# Mutating an antibody Fv against a plant kinase regulatory subunit

The starting design is an antibody Fv that sits mainly by its heavy chain on cyclin-dependent kinases regulatory subunit 2 from Arabidopsis thaliana.

Target: MGQIQYSDKYFDDTFEYRHVVLPPEVAKLLPKNRILSESEWRAIGVQQSRGWVHYAIHRPEPHIMLFRRPLNYQQEHQAQIAK

Starting design: VH: EVQLVESGGGLVQPGGSLRLSCAASGFSFRYFWMNWVRQAPGKGLEWVGEIKSKSDSYTTHYAESVKGRFTISRDDSKNSLYLQMNSLKTEDTAVYYCARQPFPTVDEDDREDRLDPWGQGTTVTVSS VL: DIVMTQTPLSLSVTPGQPASISCKSSQSLPPLIANLFLNWVLQKPGQSPQRLIYEASNRDSGVPDRFSGSGSGTDFTLKISRVEAEDVGVYYCMQSSKGFTFGQGTKLEIK

Predicted structure:
Amino acid sequence: MGQIQYSDKYFDDTFEYRHVVLPPEVAKLLPKNRILSESEWRAIGVQQSRGWVHYAIHRPEPHIMLFRRPLNYQQEHQAQIAK
Amino acid sequence: EVQLVESGGGLVQPGGSLRLSCAASGFSFRYFWMNWVRQAPGKGLEWVGEIKSKSDSYTTHYAESVKGRFTISRDDSKNSLYLQMNSLKTEDTAVYYCARQPFPTVDEDDREDRLDPWGQGTTVTVSS
Amino acid sequence: DIVMTQTPLSLSVTPGQPASISCKSSQSLPPLIANLFLNWVLQKPGQSPQRLIYEASNRDSGVPDRFSGSGSGTDFTLKISRVEAEDVGVYYCMQSSKGFTFGQGTKLEIK
Repeated sequence: MGQIQYSDKYFDDTFEYRHVVLPPEVAKLLPKNRILSESEWRAIGVQQSRGWVHYAIHRPEPHIMLFRRPLNYQQEHQAQIAK
Repeated sequence: EVQLVESGGGLVQPGGSLRLSCAASGFSFRYFWMNWVRQAPGKGLEWVGEIKSKSDSYTTHYAESVKGRFTISRDDSKNSLYLQMNSLKTEDTAVYYCARQPFPTVDEDDREDRLDPWGQGTTVTVSS
Repeated sequence: DIVMTQTPLSLSVTPGQPASISCKSSQSLPPLIANLFLNWVLQKPGQSPQRLIYEASNRDSGVPDRFSGSGSGTDFTLKISRVEAEDVGVYYCMQSSKGFTFGQGTKLEIK
């Protein structure tokens, strides 16, 4: 059985991003054309820390899941400073 | 200085109600799935229920022994977890703990994944 | 529906001697992620529970290296290479894949 592969992180000024490549056996478990909740992507075996959001569907290769999270997800009070 | 501090325990009569709180500090509470666990006197640990994060629409699940009587909620703006206990029975007598859900992760640099999941406990006694 | 069975339920150990606790699940945890959800928790007398081991074999921060976890599938083991007085308490295995499921606990005492 193939392994789930996790890309290096990439960034814009708001988020960090990662794509996750599913082997065929796991990709069969993906609902088609639907964003997964945290519980759903954890249930198929994606092993990521907190804050990651499945934010978009990569339609040419749907077995590649697109994830992002806020650059400062561990420091919730940073938003108070920005106001 | 990560902390989970339970409060609100006390003595209550059978059929009564009580609301427990768990105050979280020192970590990004809103991203954690949270659990309640209890321990009756002289007994082992028993799971009570969970509440997931906003990314899972705050979905809750309960042990069969408390389903319909207990309600878990959270307020991420106050870093707080709650357990509303109704129709209490003597078998609900226990120390109640809040706990974070541990998750496997490839993100080994994330310090919060290594934190002890357990709070300190608050005692509930259901007795005539 | 998962049942976690610990053996023994009680241990009495001379200081400096090894100890071993077994935990068996009633269902095979999935082979791809089986070890990822197995934890060991210690409750010292009069204290709240504390996690010792996560993902079957990883020690939590501050846990001495005399504690080691192993196992896969349905069979898991916690070993203490040299028991010390501070190790007394009740040890629980716990799965965390769907809610928490605890073993019965193993009480460790010093002879």

All structures and binding effects here come from computation, not experiment. Binder residues carry H: (heavy) or L: (light), target residues have no prefix, and each chain is numbered sequentially.

CDR-H3 lies along target Q47 to R50, while H:D107, H:D110 and H:D113 form salt bridges with R18, R69 and R50, respectively. H:W33 and CDR-H2 meet the helix around E38, and CDR-L1 touches M1 and Q47. Each candidate is built from and compared with the running best, initially this design.

## L:L32F

Q: L:L32, in CDR-L1, rests against M1. How would you describe the impact of L:L32F on binding?

A: Probably negative, the prediction suggests, so the starting design stays. The ring lies against E25 and L29, the pose shifts, and H:T105 and H:D107 lose hydrogen bonds to the S49 backbone. In this background, accommodating the ring may disturb CDR-H3.

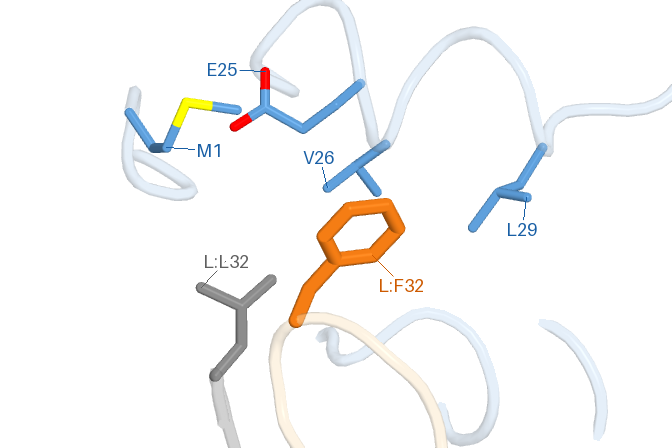
L:L32F near M1, E25 and L29, with the old side chain gray, the new one orange and target residues blue. Only one of the repeated predictions is pictured each time, with dashes for its possible hydrogen bonds; the text goes by what most predictions agree on, which may be fewer bonds.

## H:S28I

Q: H:S28, in CDR-H1, hydrogen-bonds to the Y73 backbone. Is H:S28I worth pursuing?

A: Not for binding; it is predicted to be about unchanged, and is not kept. Isoleucine leans on E76 and H77, perhaps an even trade for the hydrogen bond.

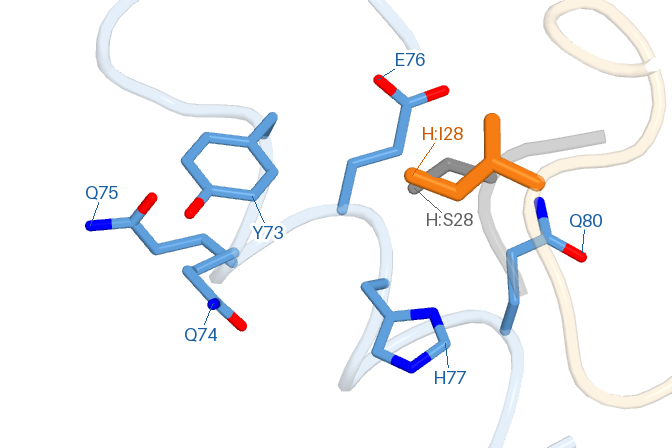
H:S28I with Y73, E76 and H77.

## H:W33F/H:R111E/L:L32F/L:F37Y

Q: H:W33 (CDR-H1) covers E38, S39 and R42, H:R111 (CDR-H3) grazes Q74, L:L32 touches M1, and L:F37 (CDR-L1) has no lasting contact. Statement: H:W33F/H:R111E/L:L32F/L:F37Y would impair recognition. True?

A: Not true; predicted recognition improves, and this becomes the running best. H:F33 keeps only E38, L:F32 meets E25 and V26, L:Y37 brushes R42, and H:E111 has no stable partner. The new light-chain packing may help, but this candidate cannot separate the mutations.

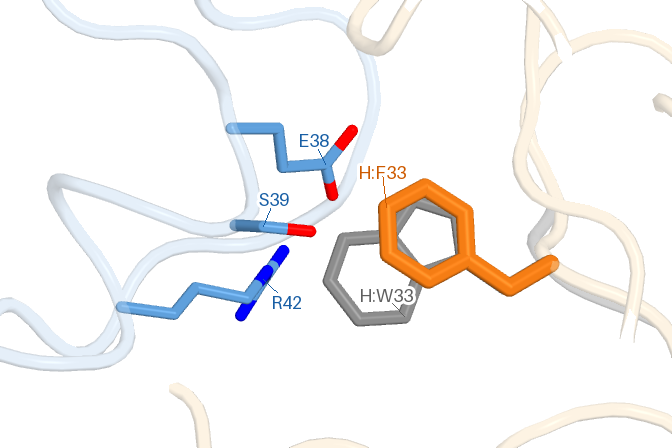
H:W33F with E38, S39 and R42.

## H:S57N/L:P30N/L:F32L/L:Y37F

Q: H:S57 (CDR-H2) and L:P30 (CDR-L1) lack lasting contacts, L:F32 meets E25 and V26, and L:Y37 brushes R42. Thinking about H:S57N/L:P30N/L:F32L/L:Y37F: worth it?

A: Probably not; binding is predicted to fall, and the set is dropped. H:N57 finds no partner, while L:N30, L:L32 and L:F37 only graze L29, E25 and R42. Losing the L:F32 packing may contribute, as may a broken salt bridge between H:R30 and E76.

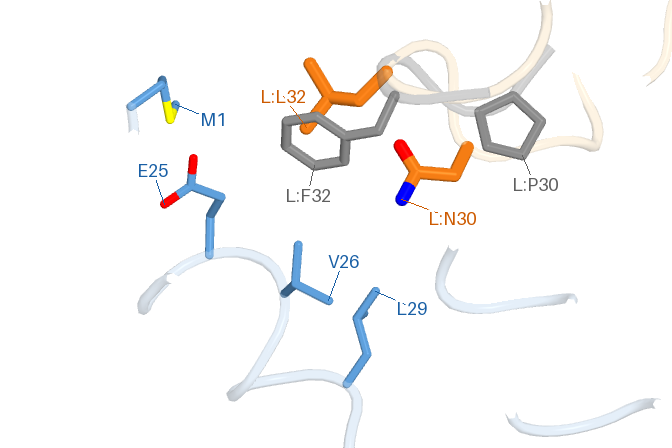
L:F32L and L:P30N with E25, V26 and L29.

## H:S28N/H:F32E/H:K52S/H:D113R

Q: H:S28 grazes Y73 and H77, H:F32 (CDR-H1) rests on R50, H:K52 (CDR-H2) hydrogen-bonds to S39, and H:D113 holds S49 and R50. In the model, does H:S28N/H:F32E/H:K52S/H:D113R tighten or loosen the complex?

A: Neither; modelled binding is about the same, so the running best stands. H:N28 touches E76 and Q80, H:S52 lets go of S39, and H:R113 meets H77 but brings positive charge near R50. A salt bridge from H:E32 to R50 may offset these costs.

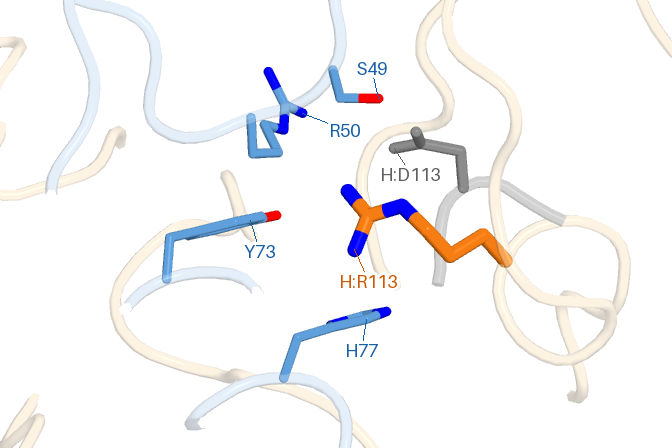
H:D113R with S49, R50 and H77.

## L:F32L

Q: L:F32 lies against E25 and V26. How does predicted affinity change with L:F32L alone?

A: Predicted affinity falls, so phenylalanine stays. Leucine moves to L29, and L:L36 loses Q47. The ring seems to seat CDR-L1 better here. Since it was probably unfavorable in the starting design, its value appears to depend on the accompanying mutations.

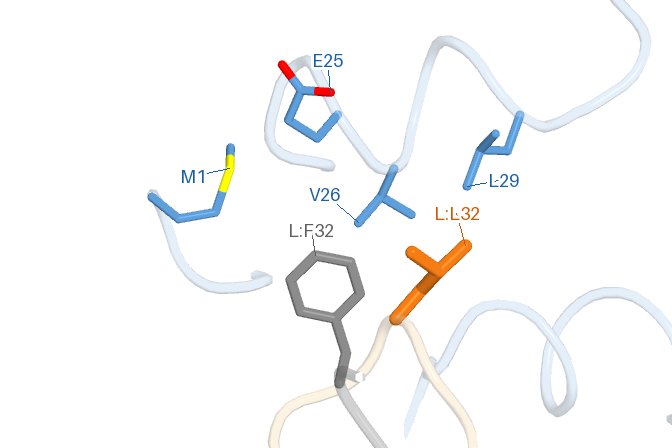
L:F32L with E25, V26 and L29.

## H:Y31I/H:D110E/L:F32R/L:Y37E

Q: H:Y31 (CDR-H1) covers R50, G51 and Y73; H:D110 engages S49, R69 and Q74; L:F32 meets E25 and V26; L:Y37 brushes R42. What impact would H:Y31I/H:D110E/L:F32R/L:Y37E have on binding?

A: Negative, by prediction, and the set is dropped. H:E110 bridges K9 and R69, and L:R32 spreads over the target's N-terminus, but H:I31 loses G51 and L:E37 has no stable partner. Broken bonds from H:D107 to W52 and from H:D113 to S49 and R50 may outweigh the gains.

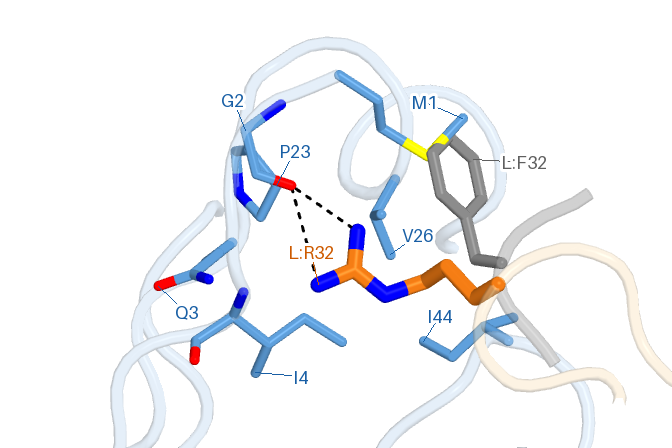
L:F32R with M1, G2, Q3, I4 and V26.

## H:E112D

Q: H:E112, in CDR-H3, hydrogen-bonds to H77. Is H:E112D worth pursuing?

A: Not for binding; the prediction is about level, and glutamate stays. Aspartate keeps the bond and nestles against H77, suggesting that either acid can reach it.

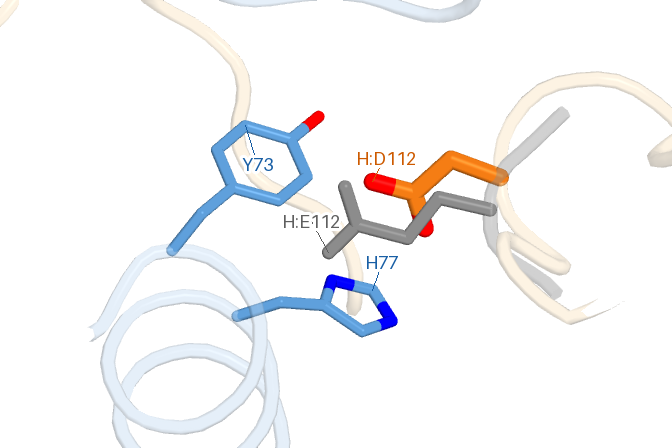
H:E112D with Y73 and H77.

## H:S28T/H:S55A/H:Q101N/L:I33V

Q: H:S28 grazes Y73 and H77, H:S55 (CDR-H2) hydrogen-bonds to E38, H:Q101 (CDR-H3) currently lacks a stable partner, and L:I33 (CDR-L1) skims A43 and G45. Statement: H:S28T/H:S55A/H:Q101N/L:I33V would impair recognition. True?

A: True; predicted recognition is far worse, and none is kept. H:A55 cannot hydrogen-bond to E38 through its side chain, H:T28 and L:V33 make only glancing contacts, and the H:N101 backbone bonds to R50. The missing hydroxyl is a suspect, but H:S53 gains a bond to E38, and the contacts do not explain so large a drop.

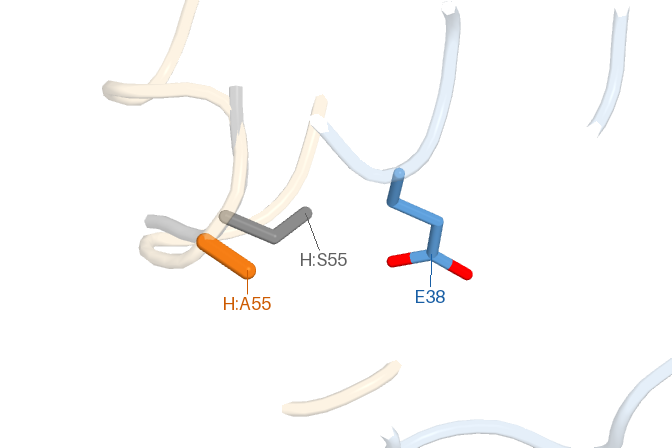
H:S55A with E38.

## H:E112T

Q: Thinking about H:E112T, which replaces the acid hydrogen-bonded to H77. Worth it?

A: Not for binding; no real change is expected, and it is not adopted. Threonine only skims H77, and H:D110 loses its bonds to S49 and R69. The H77 bond therefore looks dispensable.

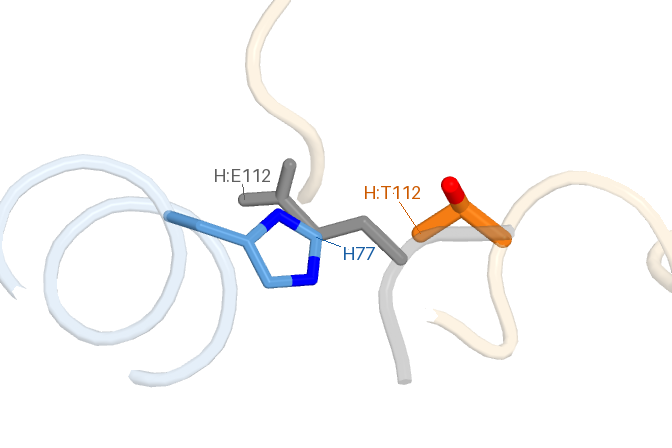
H:E112T with H77.

## L:Y37F

Q: L:Y37 brushes R42. In the model, does L:Y37F tighten or loosen the complex?

A: Neither; modelled binding holds about steady, and tyrosine stays. Phenylalanine brushes R42 too, so the hydroxyl seems to add little in this background.

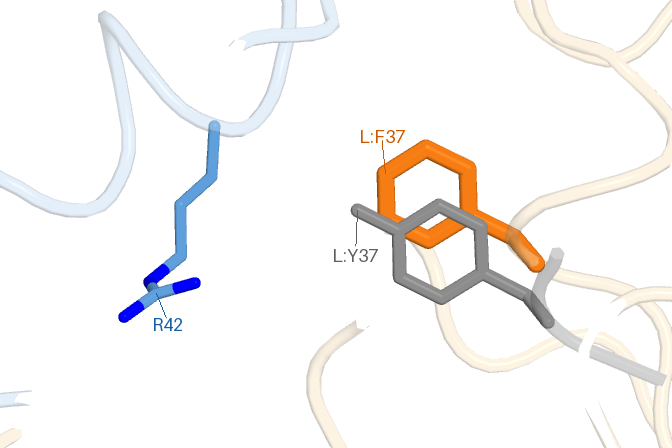
L:Y37F with R42.

## H:F33Y

Q: H:F33 rests on E38. What change in predicted affinity results from H:F33Y?

A: Predicted affinity falls, and the mutation is dropped. Tyrosine keeps E38 and hydrogen-bonds to the S39 backbone, but the salt bridges from H:R30 to E76 and H:D113 to R50 vanish. Satisfying the hydroxyl may pull other contacts out of line.

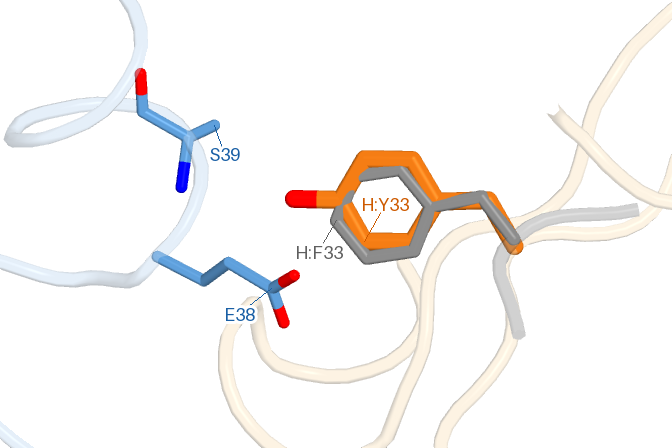
H:F33Y with E38 and S39.

## H:Q101M

Q: H:Q101, near the start of CDR-H3, makes no lasting target contact. How would you describe the impact of H:Q101M on binding?

A: Positive, by prediction, making this the running best. Methionine has no stable target partner either, yet H:P104 gains a backbone hydrogen bond with Q48, H:D110 bridges R50, and L:I33 meets I44. The effect is presumably indirect, with the nonpolar side chain perhaps settling the loop.

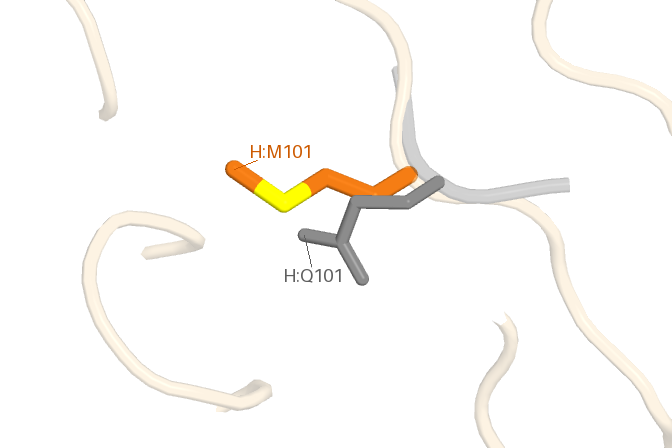
H:Q101M, with no target residue near enough to draw.

## H:K52F/L:P30L/L:P31A/L:Y37F

Q: H:K52 hydrogen-bonds to S39, the CDR-L1 prolines lack lasting contacts, and L:Y37 now bonds to the R42 backbone. Is H:K52F/L:P30L/L:P31A/L:Y37F worth pursuing?

A: No, it is predicted to bind worse and is dropped. H:F52 still touches S39 and L:F37 grazes R42, both without hydrogen bonds. L:L30 reaches I44, L:A31 finds no partner, and H:P104 loses Q47 and Q48. The lost bonds, or a floppier loop without its prolines, could be responsible.

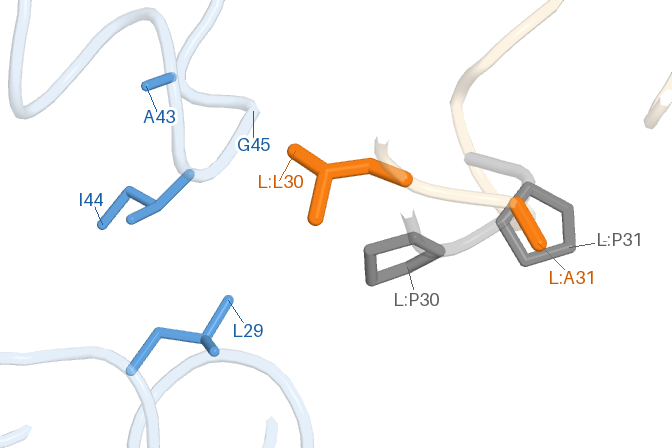
L:P30L and L:P31A with L29, A43, I44 and G45.

## H:F33W

Q: H:F33 now lies against E38 and S39. Statement: H:F33W would impair recognition. True?

A: Not true; predicted recognition improves, giving a new running best. Tryptophan spans E38, S39 and R42, probably covering this helix better than phenylalanine or tyrosine can. The earlier H:W33F may thus have been a cost masked by its companions.

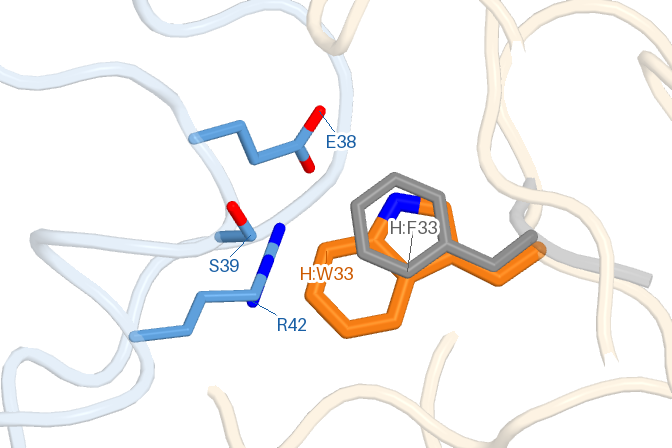
H:F33W with E38, S39 and R42.

## H:Q101M/H:R111E/L:L32F/L:F37Y

These mutations separate the overall best design from the start. It is predicted to bind far better, with a confidently modelled interface.

Final design: VH: EVQLVESGGGLVQPGGSLRLSCAASGFSFRYFWMNWVRQAPGKGLEWVGEIKSKSDSYTTHYAESVKGRFTISRDDSKNSLYLQMNSLKTEDTAVYYCARMPFPTVDEDDEEDRLDPWGQGTTVTVSS VL: DIVMTQTPLSLSVTPGQPASISCKSSQSLPPFIANLYLNWVLQKPGQSPQRLIYEASNRDSGVPDRFSGSGSGTDFTLKISRVEAEDVGVYYCMQSSKGFTFGQGTKLEIK

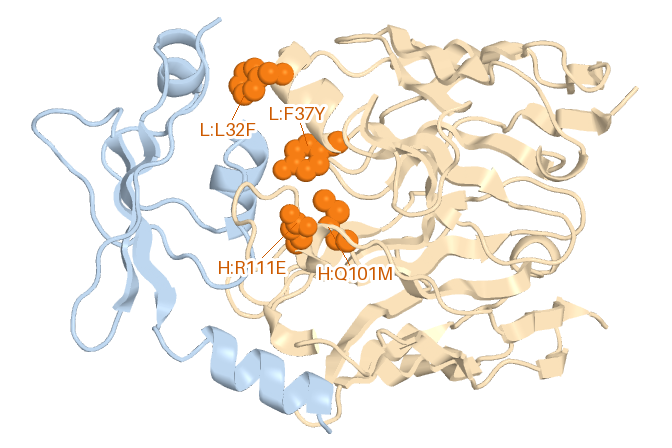
The final complex, with the target pale blue, the binder pale orange and side chains that differ from the start as orange spheres.

For this target, the predictions favor a CDR-H3 whose backbone pairs with Q47 and Q48 through H:V106 and H:P104, with acids at H:D107, H:D110 and H:D113 facing R18, R69 and R50. Aromatic H:Y31 and H:F32 rest on R50, H:R30 pairs with E76, and polar H:S55 and H:D56 hydrogen-bond along S37 to S39. These roles are inferred from contacts, without single mutations to test them.

Single mutations support tryptophan at H:33, methionine at H:101 and, in the later background, phenylalanine over leucine at L:32. H:28 and H:112 tolerate the changes tried alone, the L:Y37 hydroxyl appears optional where tested alone, and H:R111E is never isolated.

The predictions argue against smaller rings at H:33, especially tyrosine, and more tentatively against combinations that strip hydrogen bonds from E38 and S39 or gain peripheral contacts while weakening the hold on Q47 to R50.